A binder for this bacterial HTH arsR-type domain-containing protein faced a chemically mixed surface. The site was mostly helical, with leucine, isoleucine, methionine and aromatic side chains interspersed among lysines, an arginine and acidic residues. The problem was to cover the nonpolar groups while leaving the charged ones either a partner or access to water.

The target sequence was: MHAQVCSVLSNAKRLEIIGLLREGEKTAGDLTKEMGIPKANVSQQLTVLRDKGILTSRREGRRIYYRLSFPKMLKAYDLLRQVLLERLQEQGDAAALIRGKSHE

The starting minibinder, 92 residues long, was: GEEEEEDEGFSEKEARFLAELFEEFAGILFEILSPEQREEFQEIAEEAEGNPAMALLLILMVKEFFGIIDPRLGRRAERTRRRVERRIEEEQ

Modelled complex:
């Protein structure tokens, strides 16, 4: 019970899947190609995320397309990514300043 | 009694765990958000208040970003997760 939820929280591959789906729906094959891990592993992660309601899927012909269940969360992902980039830029600027004293 | 059903994928205990963990992570996140960003995140977070799947998704996103921004925040997030988990288990 708690172990299933905790397992989802501790698996970086599931987080990567969520990030890739920000751009739109994808098949398991698309995700496998982009993540560079075995398709069985990707399929396992997708099953867990769909079972928990984080993803939904639709069938189109012989392909299954996955997407985030809550499109509003794309705004959250984008906001967090913007904050991350601002924070990393600030850290990089501070580090460059320290190194710049050595170079400049 | 037997109120912990797993219909729709989350038990009552899991939903409480996620709600409490989300509140803790939102608090940490607000330490680094601007006031404008806090308002934007709050509007999104209100949708998660009763939707454990949304809460789990937001927690995943925020936990990933903590780990990338600062390893100390990543470790703080993991300690927080374990503390909330223990507290929910003790209420059983």
């Amino acid at each position: 019970m708690h172990a299933q939820v905790c397992s989802v929280l501790s698996n970086a591959k599931r987080l990567e899947i969520i990030g890739l789906l920000r751009e739109g729906e994808k098949t398991a094959g698309d995700l496998t190609k982009e993540m560079g891990i075995p398709k069985a592993n990707v399929s396992q992660q997708l099953t867990v995320l769909r079972d928990k309601g984080i993803l939904t899927s639709r069938r189109e012909g012989r392909r299954i397309y996955y997407r985030l269940s809550f499109p509003k969360m794309l705004k959250a992902y984008d906001l967090l990514r913007q904050v991350l980039l601002e924070r990393l830029q600030e850290q990089g600027d501070a580090a460059a300043l320290i190194r710049g004293k050595s170079h400049e | 009694g037997e109120e912990e059903e797993e219909d729709e994928g989350f038990s009552e205990k899991e939903a409480r765990f996620l709600a409490e963990l989300f509140e803790e992570f939102a608090g940490i996140l607000f330490e680094i958000l601007s006031p404008e960003q806090r308002e934007e995140f709050q509007e999104i977070a209100e949708e998660a208040e009763g939707n454990p799947a949304m809460a789990l998704l937001l927690i995943l996103m925020v936990k990933e970003f903590f780990g990338i921004i600062d390893p100390r925040l990543g470790r703080r997030a993991e300690r927080t997760r374990r503390r909330v988990e223990r507290r929910i288990e003790e209420e059983q």

All structures and effects on binding described here were computed, and none was measured.

In the starting model, the binder's third helix ran along the site, from Ala53 against target Phe70 to Ile69 against target Arg87. Its second helix covered target Met73 and Leu79, while its first and fourth helices reached the target's N-terminal segment. Each design was built on the best one so far, called the baseline, and compared with it.

The first design combined Ile44→Met, Asn51→Met and Leu58→Ile, and the predicted verdict was destabilizing for binding. Binder Ile44, in the second helix, and Leu58, in the third, had both rested on target Met73. Met44 kept target Lys75 and Ala76 but traded Met73 for Leu79, and Ile58 moved to Ala76. Binder Met61 also left Met73, while the new loop residue Met51 settled on target Phe70. Uncovering Met73 may have outweighed that gain, although no single substitution could be blamed. The starting design remained the baseline.

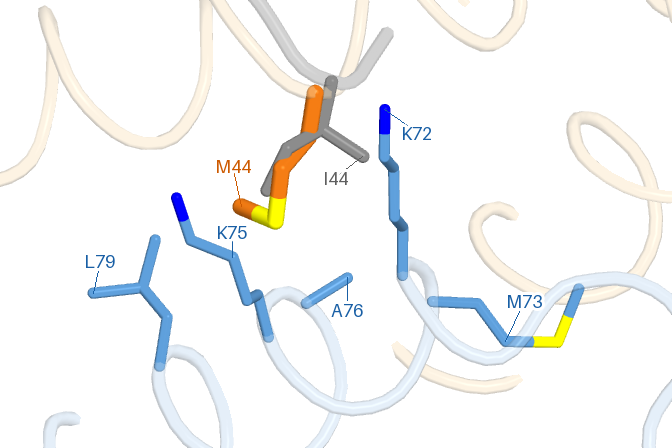
Ile44→Met is shown near target Met73, Lys75, Ala76 and Leu79, with the old side chain gray, the new one orange and target residues blue. Only one of the repeated predictions is pictured each time, with dashes for its possible hydrogen bonds; a bond that most other predictions lack is treated as absent in the text.

Judged against the baseline, Ser11→Arg conferred no appreciable change in predicted binding. This loop serine had only grazed target Met1, and the much longer arginine found no lasting partner, presumably leaving its charge in water. Serine was retained.

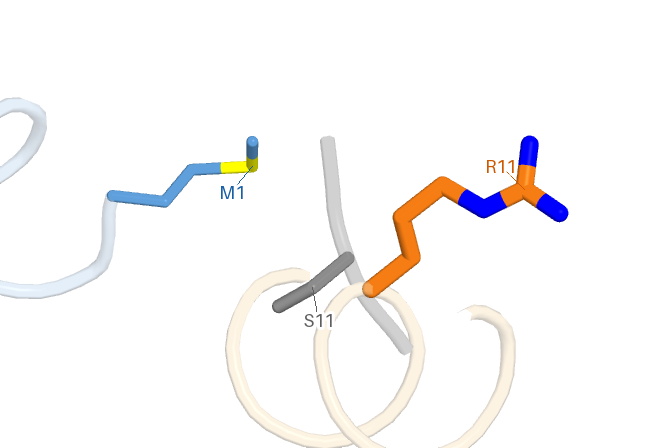
Ser11→Arg is shown with target Met1.

The computed estimate for Glu85→Lys was that it left binding about unchanged. In the fourth helix, the glutamate had lain against target His2, whereas the lysine merely brushed target Cys6. Tolerance of both a charge reversal and a lost contact suggested that this position contributed little. The substitution was not kept.

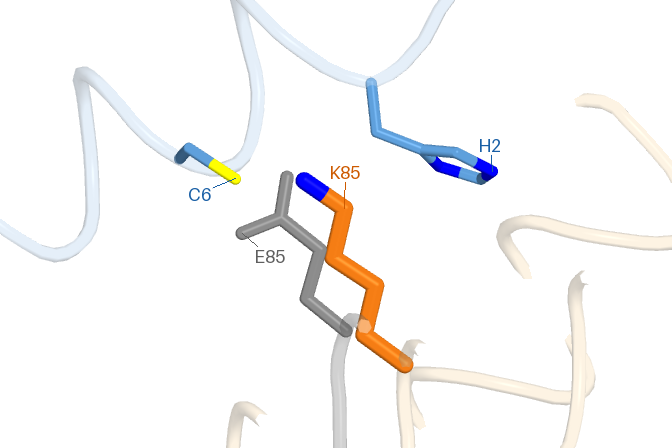
Glu85→Lys is shown with target His2 and Cys6.

Gln37→Ser was predicted to make the binder neither tighter nor looser. From the second helix, the glutamine had leaned on target Leu79 and hydrogen-bonded to Glu86. The shorter serine lost that bond and scarcely reached target Leu79 and Val83. A surface hydrogen bond competes with water, which may explain why its loss cost so little. The baseline stood.

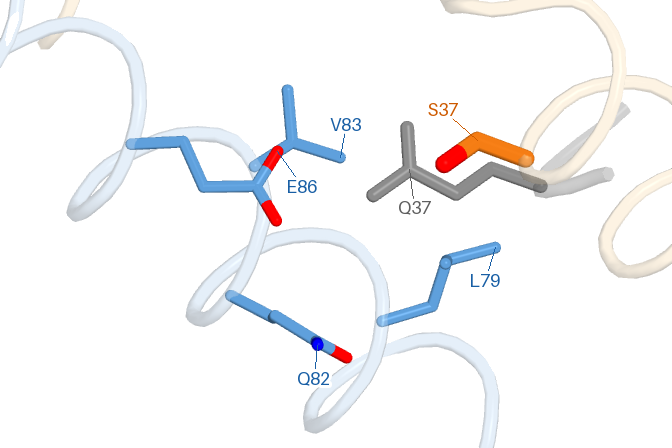
Gln37→Ser is shown with target Leu79, Gln82, Val83 and Glu86.

When the binder carried Gly9→Leu, its modelled affinity for the target rose. The loop glycine had made only glancing contact with target Lys52, but leucine packed against it. Lysine carries its charge at the end of a hydrocarbon chain, so it can offer a useful surface to a nonpolar neighbor. Replacing glycine may also have restrained the loop. Leu9 entered the baseline.

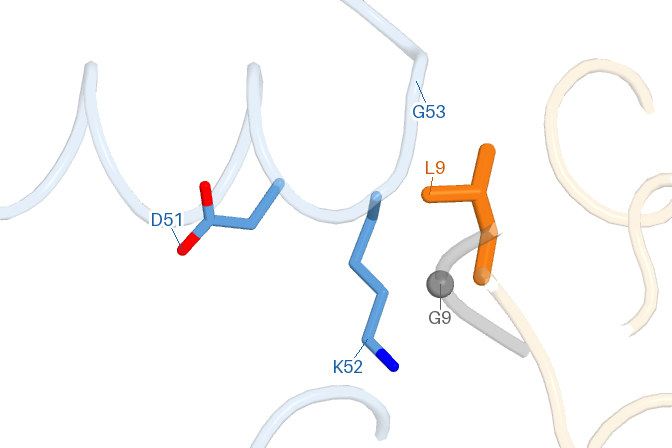
Gly9→Leu is shown with target Asp51, Lys52 and Gly53.

Checked computationally, Ile69→Tyr looked like a wash. At the far end of the third helix, isoleucine had contacted target Arg87. Tyrosine kept that contact, reached target Leu84 and added hydrogen bonding to Arg87, including a backbone bond. Binder Leu33 meanwhile lost target Val83, which may have offset the gains. Isoleucine stayed in the baseline.

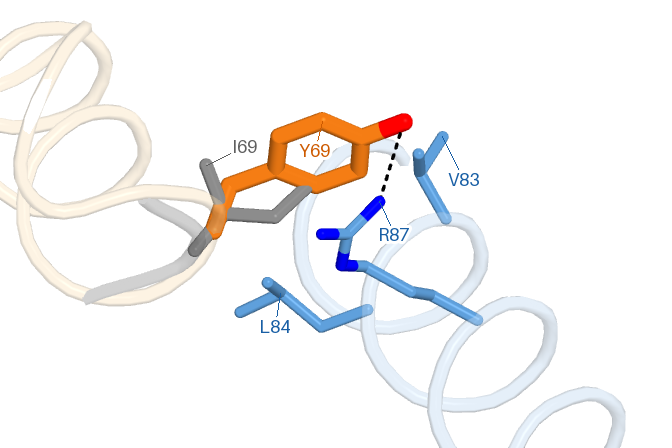
Ile69→Tyr is shown with target Val83, Leu84 and Arg87.

For Leu60→Asp, the predicted verdict was strongly destabilizing for binding. This third-helix leucine had sat among target Val8, Leu9, Leu15 and Ile18 in the starting model, though in the current baseline it only skimmed Leu49 and Ile54. Aspartate made no stable contact. Binder Leu56 lost target Ile54, binder Phe65 exchanged target Val83 for Arg81, and binder Glu47 gained a salt bridge to target Lys72. A plausible cost was stripping water from a carboxylate near nonpolar surface. The design was dropped.

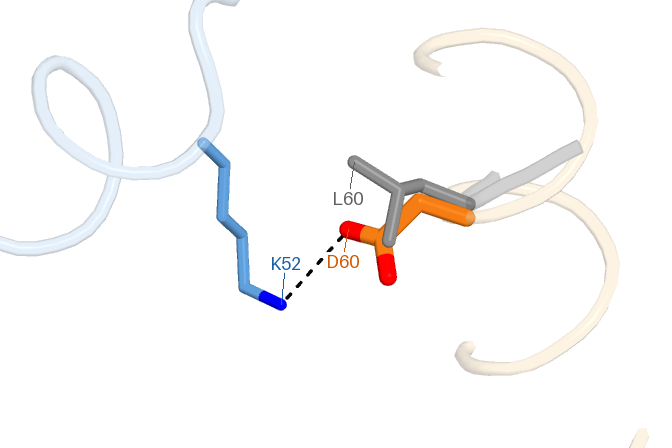
Leu60→Asp is shown with target Lys52, the old binder overlaid on the new pose.

Relative to the baseline, Ala53→Gly conferred diminished binding in the prediction. Early in the third helix, the alanine had fitted against target Gly53 and Phe70, both loop residues. Without its methyl group, only faint contacts with target Lys52, Ile54 and Phe70 were left. Lost packing and glycine's low helix propensity could both have contributed, and alanine was retained.

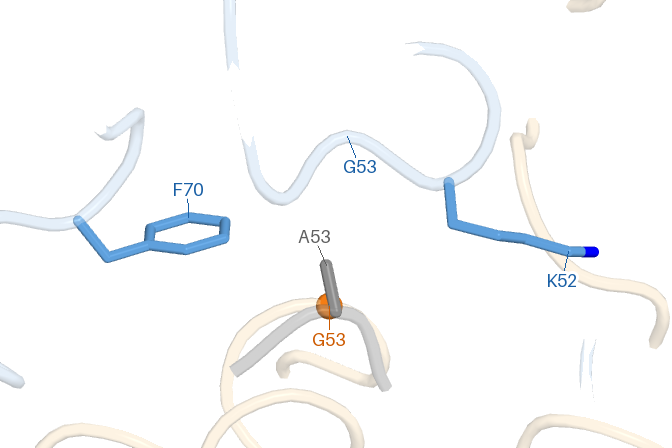
Binder Ala53→Gly is shown with target Lys52, Gly53 and Phe70.

The expectation from modelling was that Glu89→Tyr left binding much as it was. This fourth-helix glutamate had no persistent partner, whereas tyrosine both lay against target His2 and hydrogen-bonded to it. Elsewhere, binder Ile69 lost target Arg87. Either the changes cancelled or the new contact was worth little, and the baseline stood.

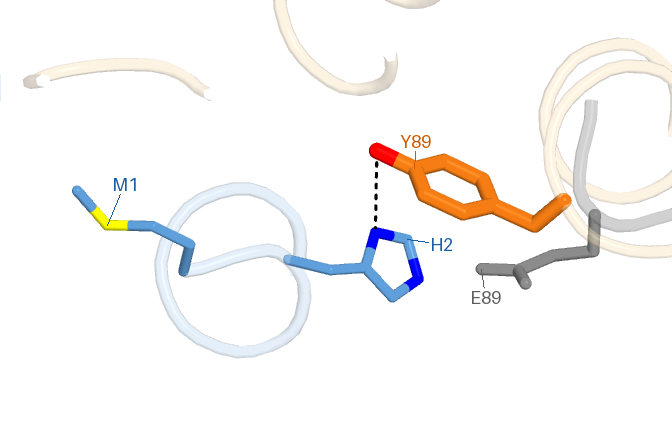
Glu89→Tyr is shown with target Met1 and His2.

Glu64→Val likely made a tighter binder, according to the prediction. The third-helix glutamate had rested on target Leu15, and valine kept that contact while adding target Asn11. A leucine offers nothing to compensate a nearby carboxylate, so the benefit may have come from removing the charge as well as from the added packing. Val64 joined Leu9 in the baseline.

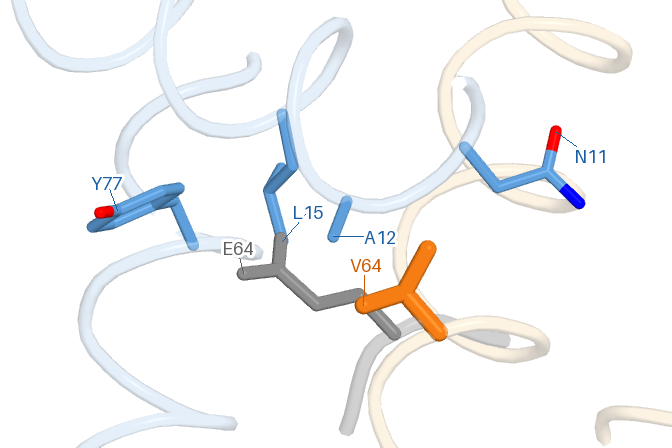
Glu64→Val is shown with target Asn11, Ala12, Leu15 and Tyr77.

With Leu60→Asp placed on this new baseline, computed affinity fell sharply. Leucine's light touch on target Ile54 gave way to marginal contacts with Asn11, Arg14 and Lys52. The third helix gained packing elsewhere, but binder Ile44 and Glu47 lost target Met73, and binder Leu29 lost target Leu80. The charge seemed to disturb the fit well beyond its own position, and leucine stayed.

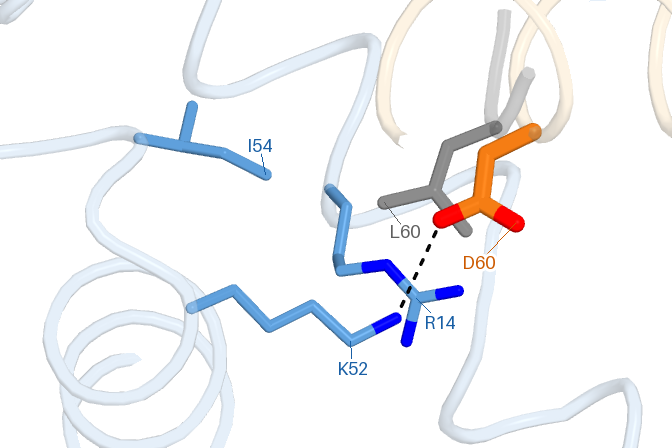
Leu60→Asp is shown with target Arg14, Lys52 and Ile54.

Checked together in silico, Glu36→Arg, Leu60→Asp and Ile69→Tyr looked like a large downgrade. Position 36, in the second helix, had no regular target contact before or after, and Tyr69 added target Leu84 to the existing contact with Arg87. Asp60 now met target Asn11 and formed a salt bridge with Arg14, but the second helix lost packing on target Met73, and binder Glu47 switched its salt bridge from target Lys75 to Lys72. Given its effect alone on this baseline, Asp60 was the likely cause, even with a charge partner. None of these was kept.

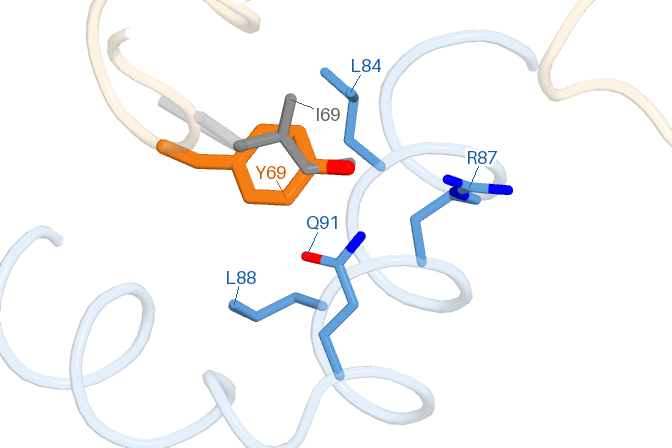
Ile69→Tyr is shown with target Leu84, Arg87, Leu88 and Gln91, the old binder overlaid on the new pose.

For Lys63→Gln, the computed verdict was neutral for binding. Both side chains made only slight contact with target Asn11 from the third helix, so the positive charge appeared dispensable here. The baseline kept its lysine.

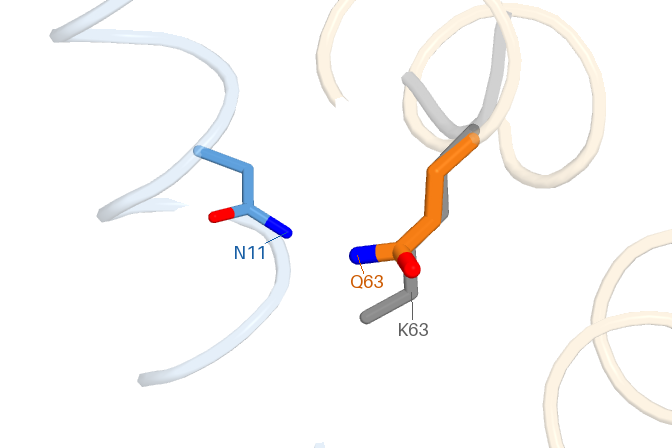
Lys63→Gln is shown with target Asn11.

Judged against the baseline, Phe65→Ile conferred weaker predicted binding. The third-helix ring had spanned target Leu80, Val83 and Leu84, whereas the smaller, branched isoleucine missed Val83. Binder Met61 and Val62 picked up target Leu80, and binder Ile32 reached target Arg87, but binder Glu47 lost target Met73. This nonpolar patch apparently suited the broader ring, which was retained.

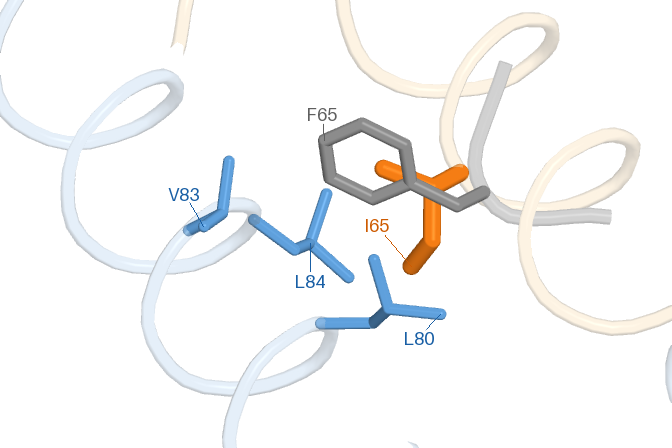
Phe65→Ile is shown with target Leu80, Val83 and Leu84.

The prediction for Leu60→Lys was that it weakened binding greatly. Where leucine had brushed target Ile54, lysine brought a positive charge close to target Lys52. Binder Phe10, Glu40 and Ile44 lost target Lys52, Leu79 and Met73, respectively, although binder Glu47 paired with target Lys72. Repulsion may have contributed, but since aspartate also fared badly, the simpler inference was that position 60 tolerated neither charge. The baseline was unchanged.

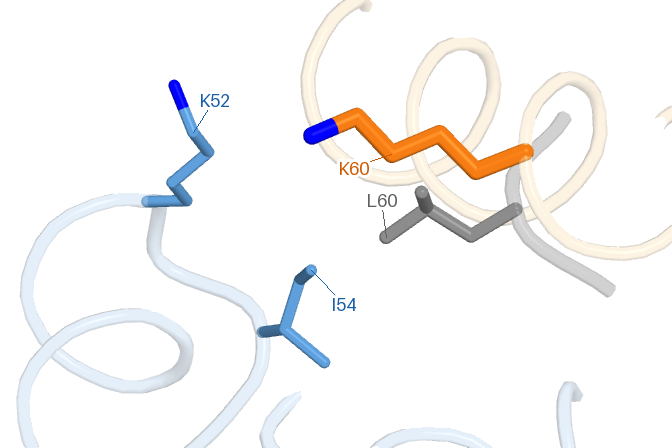
Leu60→Lys is shown with target Lys52 and Ile54.

Phe10→Gln was predicted to make a much looser binder. The loop phenylalanine had lain against target Lys52, while glutamine held no steady contact. A new contact between binder Val64 and target Ala12 did not compensate. An aromatic face can cover a lysine's hydrocarbon chain, a job that a flexible, polar amide probably did poorly. The design was discarded.

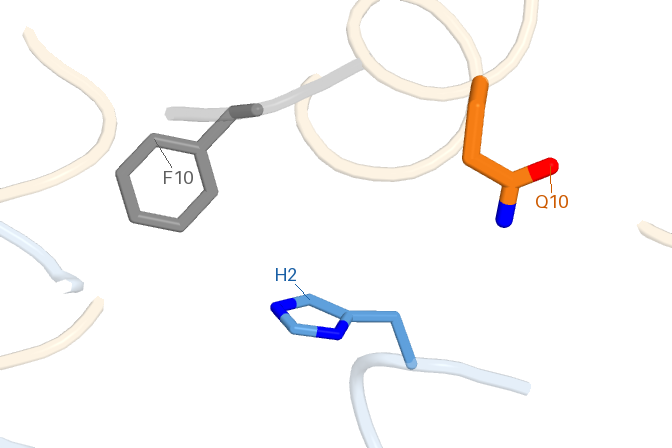
Phe10→Gln is shown with target His2, the old binder overlaid on the new pose.

When the binder carried Gln37→Lys, Leu57→Phe and Val64→Asn, its expected affinity held steady. Lys37 gave up the hydrogen bond to target Glu86 and lay along Leu79 and Val83. In the third helix, Phe57 met the same target residues as leucine had: Ile18, Ile54 and Met73. Asn64, uncharged like valine, kept target Leu15 but lost Asn11. The whole binder also shifted, its second helix losing contacts with target Met73 and gaining others with Lys72. Individual gains and losses could not be separated, and the baseline stood.

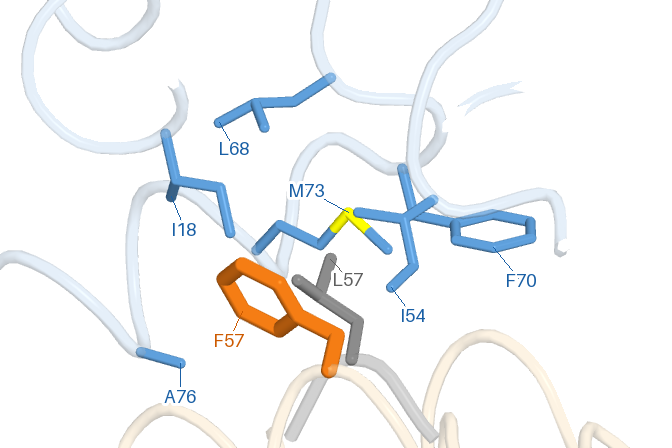
Leu57→Phe is shown with target Ile18, Ile54, Phe70 and Met73.

Checked computationally, the combination of Glu2→Pro, Phe10→Tyr and Ile69→Tyr looked like an upgrade. Loop position 2 had no lasting target contact in either form. Tyr10 preserved the ring's packing on target Lys52 and added a hydrogen bond to its backbone. Tyr69 extended the contact with target Arg87 to Val83 and Leu84 and made a backbone hydrogen bond with Arg87. Elsewhere, binder Leu60 gained target Asn11, while binder Leu33 and Met61 lost target Val83 and Leu15, respectively. Tyr10 offered an attractive explanation, since Tyr69 alone had been neutral on an earlier baseline, but its effect was never isolated. All three substitutions were carried forward.

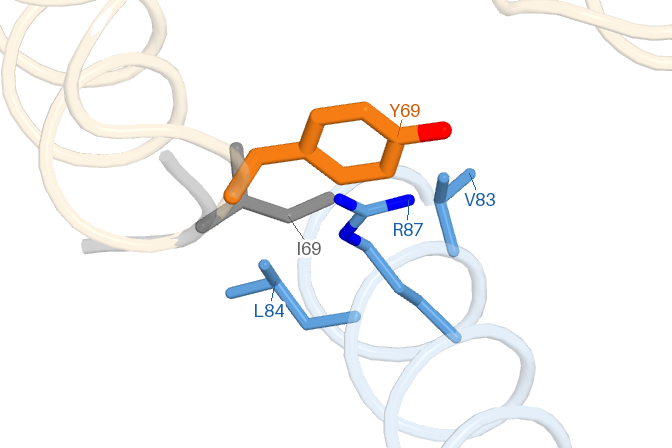
Ile69→Tyr is shown with target Val83, Leu84 and Arg87.

For Gln37→His, the predicted verdict was neutral for binding. Histidine reproduced glutamine's contact with target Leu79 and hydrogen bond to Glu86, and added Val83. Binder Tyr10 and Glu14 gained contacts near the target's N terminus, while binder Leu60 lost target Asn11. Like serine before it, histidine suggested a permissive position, and glutamine stayed.

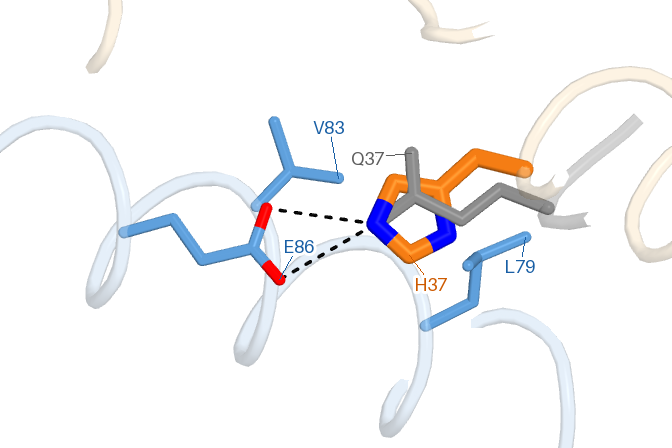
Gln37→His is shown with target Leu79, Val83 and Glu86.

The best design overall carried Glu2→Pro, Gly9→Leu, Phe10→Tyr, Glu64→Val and Ile69→Tyr. It was predicted to bind far better than the starting design, with a confidently modelled interface.

Its sequence was: GPEEEEDELYSEKEARFLAELFEEFAGILFEILSPEQREEFQEIAEEAEGNPAMALLLILMVKVFFGIYDPRLGRRAERTRRRVERRIEEEQ

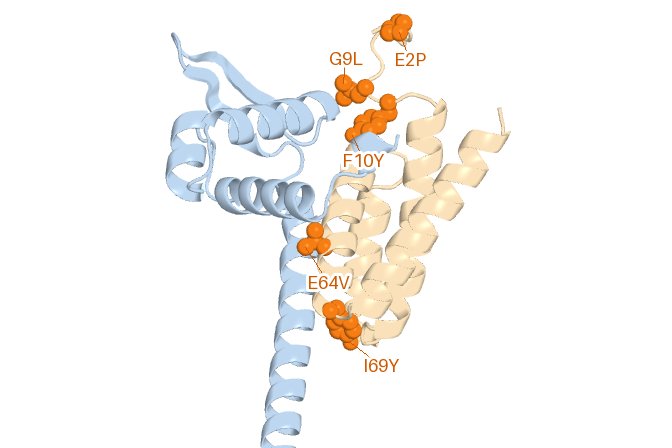
The final complex is shown with the target pale blue, the binder pale orange and the side chains that differ from the start as orange spheres.

Taken together, the predictions favored a largely nonpolar face on the binder's third helix. That meant alanine's methyl group at 53 against target Phe70, leucine at 60, an uncharged residue such as valine at 64 beside target Leu15, and a broad ring at 65 across target Leu80, Val83 and Leu84. Binder Ile44 and Leu58 seemed worth preserving around target Met73, although they were only changed together. In the binder's N-terminal loop, the predictions favored leucine at 9 and an aromatic ring at 10 against target Lys52, with tyrosines at 10 and 69 belonging to the best combination.

Binder positions 11, 37, 63, 85 and 89 tolerated the substitutions tried, and an extra hydrogen bond did not reliably improve predicted binding. The changes to avoid were smaller side chains at 53 and 65 and, above all, loss of the ring at 10 or a charge of either sign at 60.